Client: An aspartate sits amid alanines on a largely helical face of my target, a putative HAD superfamily hydrolase from Alphaproteobacteria.

The target sequence is: MVAQHFEHIDTWVFDLDNTLYHPSADLFGLMDPKFAAYVMRVTGFDAARAAQLAIDYWHSHGSTMAGLMEEHNVDPHHFLAEVHDIDISHLTTDPALAEAIGTLPGRKIVYTNGSNHHAARVLNARGLTHAFDAVFGIEEAALTPKPHAQSFATVFGRAGVTPTTAAMFEDEARNLVVPHDLGMRTVHVHETPLDAAHVHHGTDNLTAFLSQVLR

The starting minibinder, 73 residues long, is: MTREEVREFFEQHREVYRRAFEARGADDLGEFEEWLVEKVDEIEDPEEREAFVAAVYLQFLRGRHERLLEEAR

In silico complex, binder last:
């Protein structure tokens, strides 16, 4: 039943954080203090004001980093190196997910607002590196984050993605709006998937969902 | 941040924390405050203490605080 909607798909685009590992791994619990420290240091704001600015930039600019770059002239490479410098030794390999992704027909790519280095570390810890044909971090998006339409245009142009034969897997429903408008099949990977026009499918278990697609 | 400053921060922003507990149907707010004070006290660097408080507050603002509520029990 689900598989019918994916018969035309030859390119499978996956977000990284909270999509290729479950949110219970809590990598944002490790990164958020580094985000907050960075914002406080750059602005001189106290804890509450810095936290509020970080979330405001996430809404207004697509990411905390994008806002810091534009409004505070922050060096994105310095920011990324600091905030992604976290201990991920608690992540474990996921052979079932690796097999499911590897079995999908066509190209499999990662598309993340995180750095290339962060993506490589996470994929390696999860045993997923060889399931993917390419990885597009924020560097490949010319530092323009999802959900900006230009981010998708840049990455899909570089990757050679034809949206009308591609599927997008994301934990952030707002990042599925542009893919949907481009004609991609959209999947919200989340414990409480959004019921909205731009979300074709929802799942709280990516591996199980891919098994259904592969039937 | 000192223990007293953490309690002042918590009191100043009590509504943000309180809404999260009301949405969950729990009234463990006092236990969460004590958990926050103790976790901050475990951090040696004063700047890291403030960053931790900011990170916890950010998780409440984002609605990603569920795991923190469980940890504080």
């Amino acid at each position: 039943m689900v598989a019918q909607h994916f018969e035309h798909i030859d390119t499978w685009v996956f977000d990284l954080d909270n999509t290729l590992y479950h949110p219970s791994a809590d990598l944002f619990g490790l990164m958020d203090p580094k985000f907050a420290a960075y914002v406080m240091r750059v602005t001189g704001f106290d804890a509450a004001r810095a936290a509020q600015l970080a979330i405001d930039y996430w809404h207004s600019h697509g990411s905390t980093m994008a806002g810091l770059m534009e409004e505070h002239n922050v060096d994105p490479h310095h920011f990324l190196a600091e905030v992604h410098d976290i201990d991920i030794s608690h992540l474990t390999t996921d052979p079932a997910l690796a097999e499911a992704i590897g079995t999908l027909p066509g190209r499999k790519i990662v598309y993340t607002n995180g750095s290339n280095h962060h993506a490589a570390r996470v994929l390696n810890a999860r045993g997923l590196t060889h399931a993917f044909d390419a990885v597009f971090g924020i560097e490949e998006a010319a530092l323009t984050p999802k959900p900006h339409a230009q981010s998708f245009a840049t990455v899909f142009g570089r990757a050679g993605v034809t949206p009308t034969t591609a599927a997008m897997f994301e934990d952030e429903a707002r990042n599925l709006v542009v893919p949907h408008d481009l004609g991609m099949r959209t999947v919200h990977v989340h414990e409480t998937p959004l019921d909205a026009a731009h979300v074709h499918h929802g799942t709280d278990n990516l591996t199980a969902f891919l098994s259904q697609v592969l039937r | 941040m000192t223990r007293e400053e953490v309690r002042e921060f918590f009191e100043q922003h009590r509504e943000v924390y309180r809404r999260a507990f009301e949405a969950r149907g729990a009234d463990d707010l006092g236990e969460f405050e004590e958990w926050l004070v103790e976790k901050v006290d475990e951090i040696e660097d004063p700047e890291e203490r403030e960053a931790f408080v900011a990170a916890v507050y950010l998780q409440f603002l984002r609605g990603r605080h569920e795991r923190l509520l469980e940890e504080a029990r």

Consultant: That aspartate is Asp32, which forms salt bridges with binder Arg62 and Arg64. The binder's third helix supplies most of the interface, flanked by its first and fourth. All structures and outcomes here are predictions, with no affinity measurements behind them.

Client: How does p.Ala55Leu, in the binder's third helix, fare?

Consultant: It ranks far lower than the start. The alanine rests against target Asp32 and Pro33, whereas leucine yields no reliable binding pose. Its branched side chain may fit poorly there.

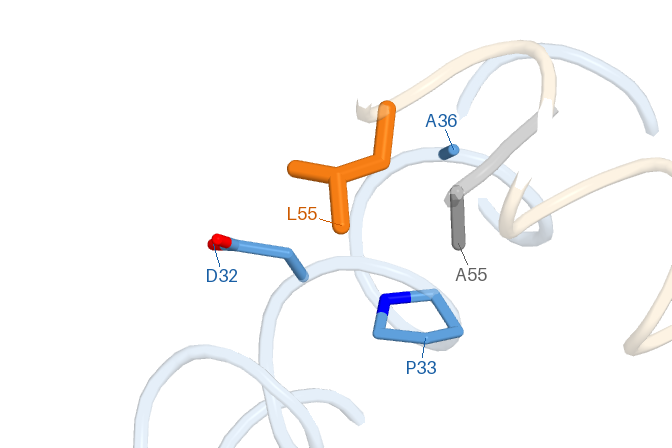
Binder p.Ala55Leu beside target Asp32, Pro33 and Ala36, with the old side chain gray, the new orange and target residues blue. The close-ups each come from a single predicted structure, whose polar contacts are dashed; the text goes by what most predictions agree on, which may be fewer bonds.

Client: What about p.Gln59His, p.Arg62Met and p.Arg67Ile together?

Consultant: This candidate ranks lower. Binder His59 gains a hydrogen bond to target Asp32, but Met62 and Ile67 give up salt bridges to target Asp32 and Asp26, respectively. Lost charge pairing is a plausible cause, though the replacements cannot be judged separately.

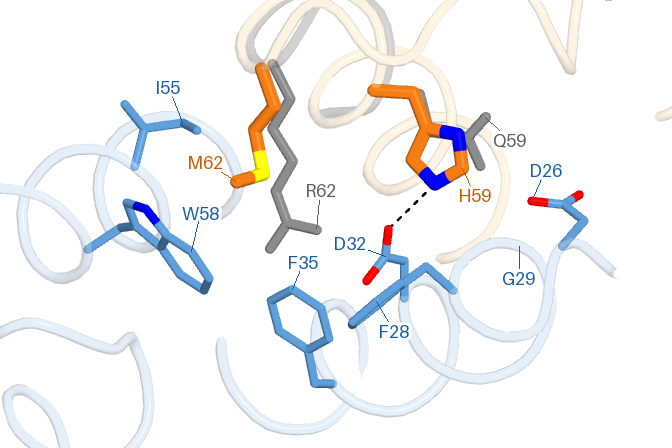
Binder p.Arg62Met and p.Gln59His near target Phe28, Asp32 and Ile55.

Client: And p.His13Phe, in the first helix?

Consultant: It ranks lower. Either ring lies against target Ala48, while binder Leu58 loses contact with target Asp32. The local contacts offer no clear explanation.

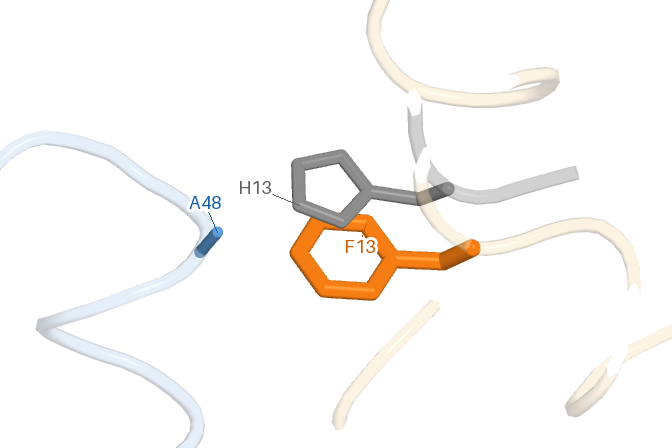
Binder p.His13Phe beside target Ala48.

Client: What does p.Ala54Glu do in the third helix?

Consultant: The candidate ranks far lower. The binder's alanine meets target Ala47, and with glutamate no dependable complex emerges. A long, charged side chain probably suits this close, nonpolar spot badly.

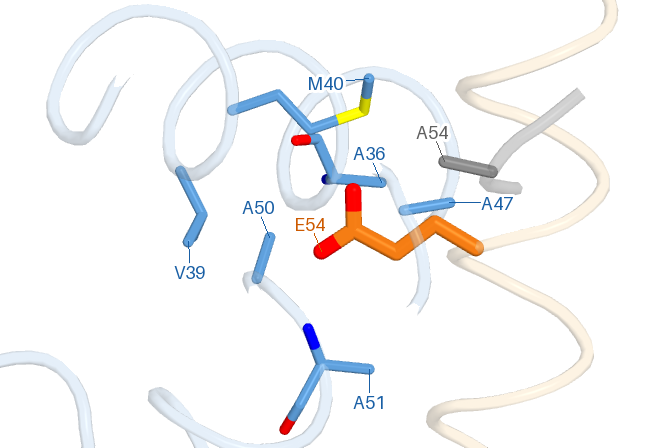
Binder p.Ala54Glu among target Ala36, Met40 and Ala47.

Client: How about p.Arg62Leu alone?

Consultant: That ranks far lower, leaving the binder's placement uncertain. Arginine pairs with target Asp32 while leaning on target Ile55. Leucine is shorter and uncharged, so it presumably cannot do both jobs.

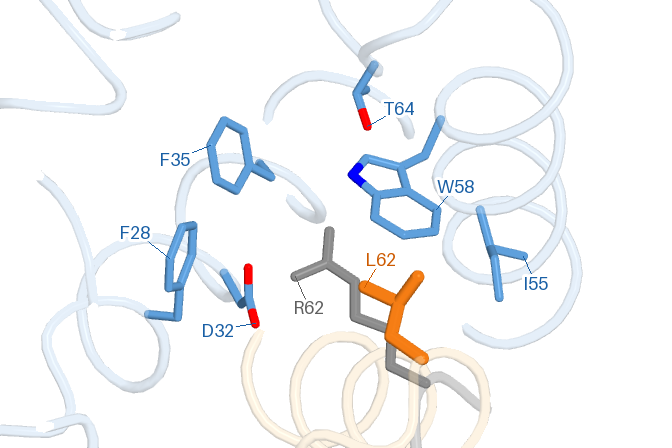
Binder p.Arg62Leu near target Asp32, Phe35 and Ile55.

Client: Where does p.Phe9Tyr land?

Consultant: Lower than the start. Both first-helix rings cover target Ala47 and Ala48, but binder Leu58 trades target Asp32 and Ala54 for Phe35. The added hydroxyl may subtly alter how the helices sit.

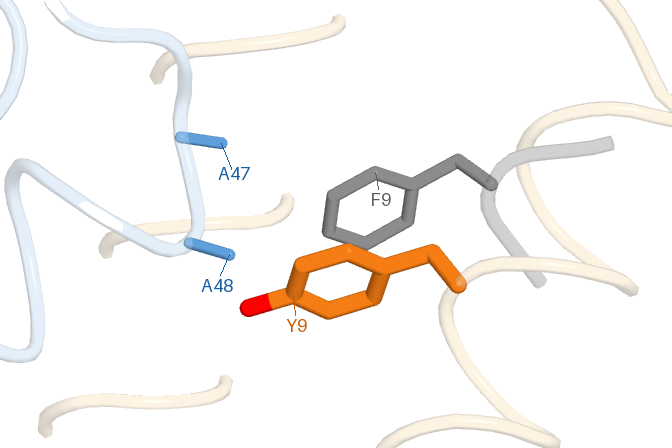
Binder p.Phe9Tyr beside target Ala47 and Ala48.

Client: What happens with p.Leu61Asp?

Consultant: It ranks far lower. This third-helix leucine nestles against target Ala51, Gln52 and Ile55, and aspartate gives no trustworthy pose. Burying a charge in that mostly nonpolar patch is probably costly.

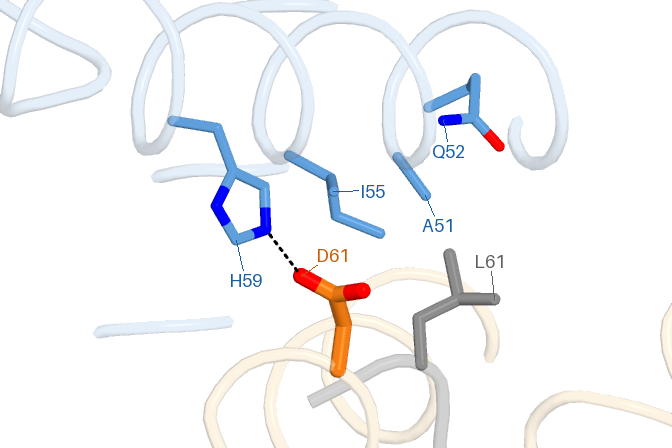
Binder p.Leu61Asp facing target Ala51, Gln52 and Ile55.

Client: And p.Ala54Gln?

Consultant: This also ranks far lower, with no credible arrangement replacing alanine's fit against target Ala47. Since neutral glutamine fares like glutamate, size seems a likelier obstacle than charge alone.

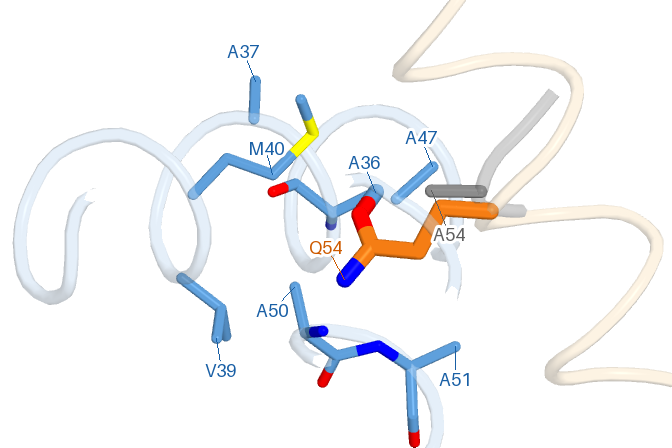
Binder p.Ala54Gln among target Ala36, Met40 and Ala47.

Client: How does p.Leu58Met compare?

Consultant: It ranks higher and becomes the best design so far. In the middle of the interface, leucine touches target Asp32, Ala51, Ala54 and Ile55. Methionine keeps only the alanines, while binder Ala51 gains target Pro33. A flexible, unbranched chain may let the helix settle better, though the contacts alone do not explain the gain.

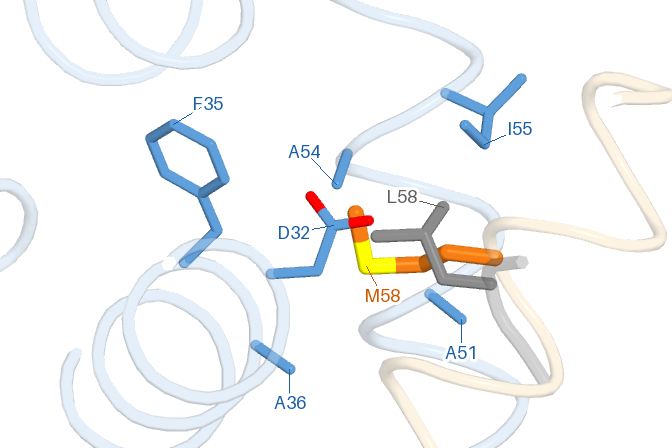
Binder p.Leu58Met among target Asp32, Ala51, Ala54 and Ile55.

Client: Keeping Met58, what comes of p.Glu50Leu, p.Ala51Val and p.Arg62Ile?

Consultant: Together they rank far lower, with no reliable pose. Beforehand, binder Glu50 hydrogen-bonds to the backbone of target Ala47, binder Ala51 meets target Pro33 and Ala37, and binder Arg62 touches target Ile55. Leucine's side chain cannot make that bond and valine may crowd its neighbors, but any of the three could be responsible.

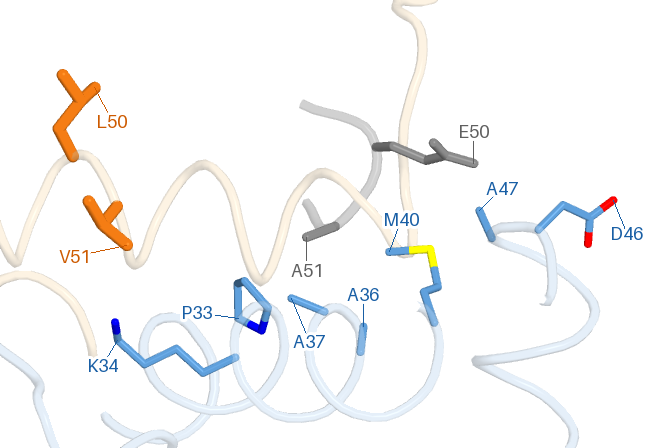
Binder p.Glu50Leu and p.Ala51Val, overlaid on the earlier design's pose, near target Pro33, Ala37, Met40 and Ala47.

Client: What of p.His13Ile, p.Ala51Met and p.Leu61Ile?

Consultant: That candidate ranks far lower too. The original residues touch target Ala48, Pro33 and Ala37, and the patch around Ile55, respectively; afterward the docking is uncertain. Bulk at binder position 51 is again a suspect, though never isolated.

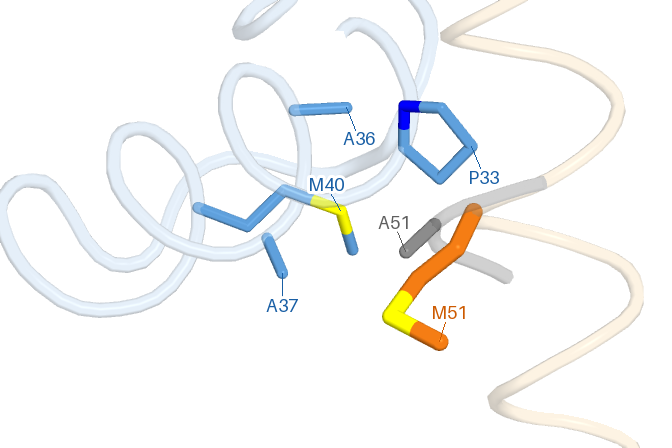
Binder p.Ala51Met near target Pro33, Ala36, Ala37 and Met40.

Client: How does p.Ala55Tyr do?

Consultant: It ranks lower than the best design so far. Tyrosine retains alanine's contacts with target Asp32 and Pro33, but binder Ala51 loses target Pro33 and binder Met58 loses target Ala54. The ring may prop the helix away.

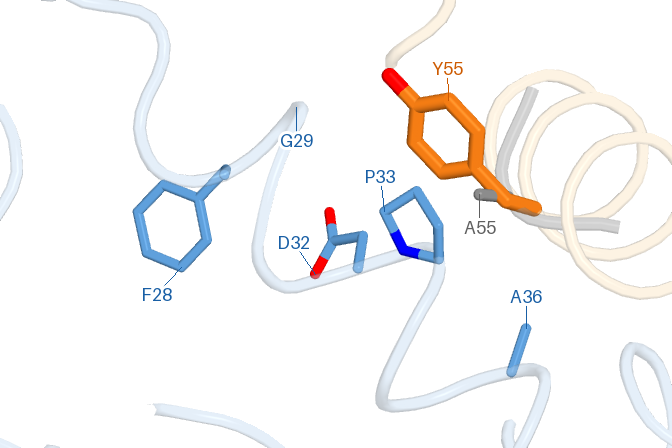
Binder p.Ala55Tyr beside target Phe28, Asp32 and Pro33.

Client: And p.Ala55Gly?

Consultant: This one ranks higher and is carried forward with Met58. Glycine only grazes target Asp32, Pro33 and Ala36, yet binder Met58 reaches target Phe35, and binder Gln59 hydrogen-bonds to the backbone of target Phe28. Removing the methyl may allow a closer approach, consistent with the leucine and tyrosine results.

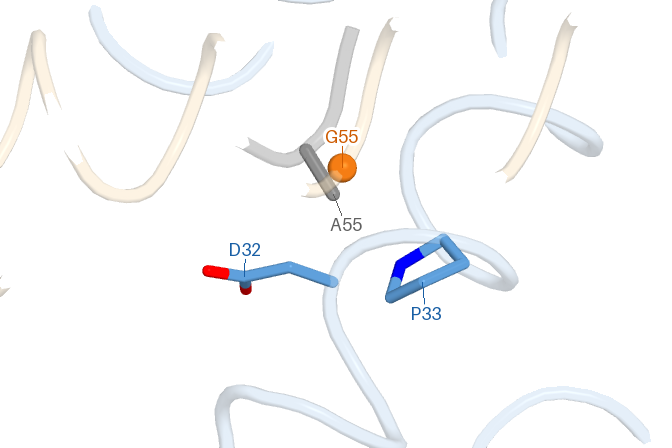
Binder p.Ala55Gly beside target Asp32 and Pro33.

Client: What follows from adding p.Ala20Gly, p.Ala51Gly and p.Ala54Gly?

Consultant: The candidate ranks higher, so all three stay. Binder positions 51 and 54 go from resting on target Ala37 and Ala47 to skimming the surface, while position 20, in the first helix, has no lasting contact either way. Binder Glu47 gains a salt bridge to target Arg41, although it also nears the like-charged target Glu82. A flatter helix face may seat better, but no single replacement can take the credit.

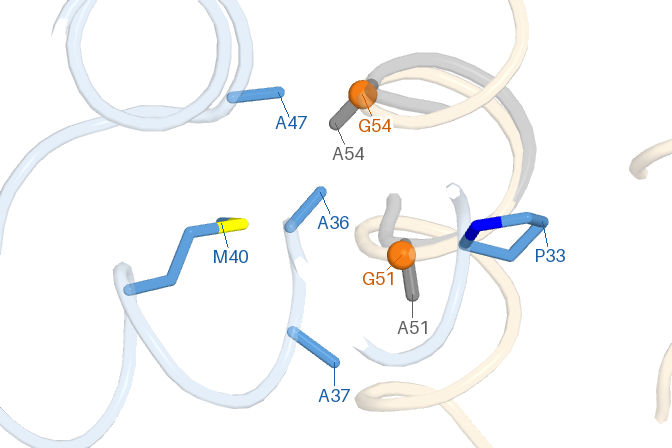
Binder p.Ala51Gly and p.Ala54Gly opposite target Pro33, Ala36, Ala37 and Ala47.

Client: On that background, how is p.Val53Lys?

Consultant: It ranks lower. Both side chains merely brush target Ala47, yet the binder shifts: its Phe9 and His13 leave target Ala48, its Val6 meets target Ala25 and His90, and its Phe10 meets target Pro23. The contacts at position 53 do not explain the move.

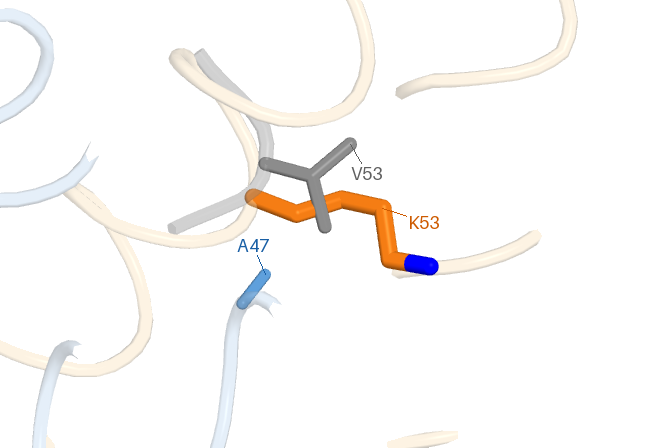
Binder p.Val53Lys beside target Ala47.

Client: What about p.Tyr57Asn, p.Gln59Lys and p.Arg64Asn?

Consultant: The combination ranks far lower. Binder Lys59 gains a salt bridge to target Asp26, where glutamine makes only glancing contact. However, Asn57 loses most of tyrosine's packing against target Ala48 and Ala51, and Asn64 loses arginine's salt bridge, which by now is with target Glu172. Those losses probably outweigh the new pair, though their shares are unknown.

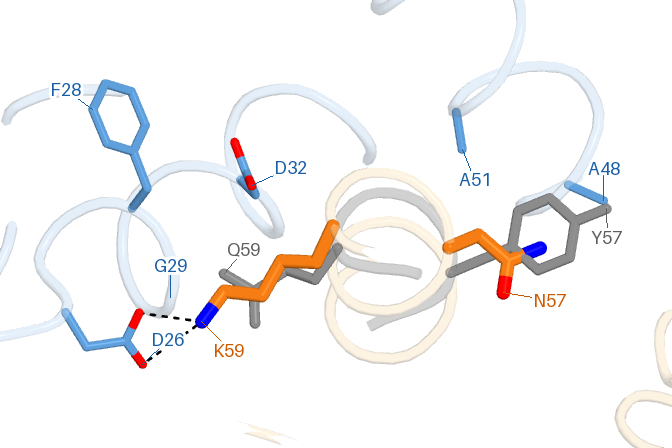
Binder p.Gln59Lys and p.Tyr57Asn near target Asp26, Ala48 and Ala51.

Client: Which design is best overall?

Consultant: The one combining p.Ala20Gly, p.Ala51Gly, p.Ala54Gly, p.Ala55Gly and p.Leu58Met. It ranks far higher than the start, with a confidently predicted interface.

Its sequence is: MTREEVREFFEQHREVYRRGFEARGADDLGEFEEWLVEKVDEIEDPEEREGFVGGVYMQFLRGRHERLLEEAR

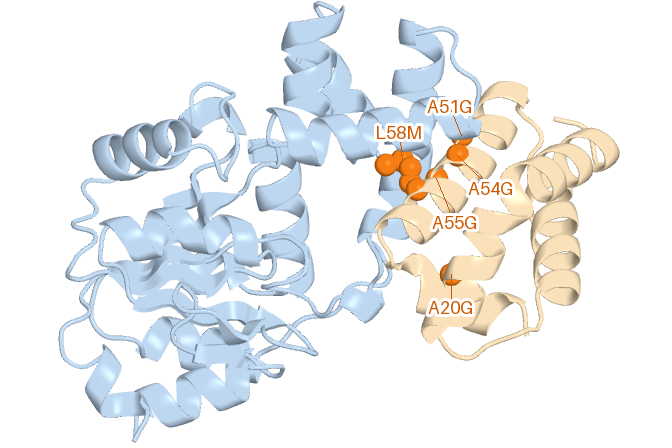
The final complex, with the target pale blue, the binder pale orange and side chains differing from the start as orange spheres.

Client: So what does this target want from a binder?

Consultant: The predictions favor a helix with very small residues facing the target's Pro33, Ala36, Ala37 and Ala47: glycine at binder position 55 and, on evidence from a combined change, at 51 and 54. Beside them they favor flexible, nonpolar Met58, which ends up against target Asp32, Phe35, Ala36, Ala51, Ala54 and Ile55. Binder Phe9, His13, Tyr57 and Leu61 supply rings and hydrophobic packing along the target helix from Ala47 to Ile55, and binder Glu50 lies against target Met40.

Around that core they favor complementary charges, with binder Arg62, Arg64, Arg67 and Glu47 pairing with target Asp32, Glu172, Asp26 and Arg41, respectively. They disfavor bulk at binder positions 54 and 55, and possibly 51, along with aspartate at 61, lysine at 53, tyrosine at 9, phenylalanine at 13 and a hydrophobic substitute for Arg62.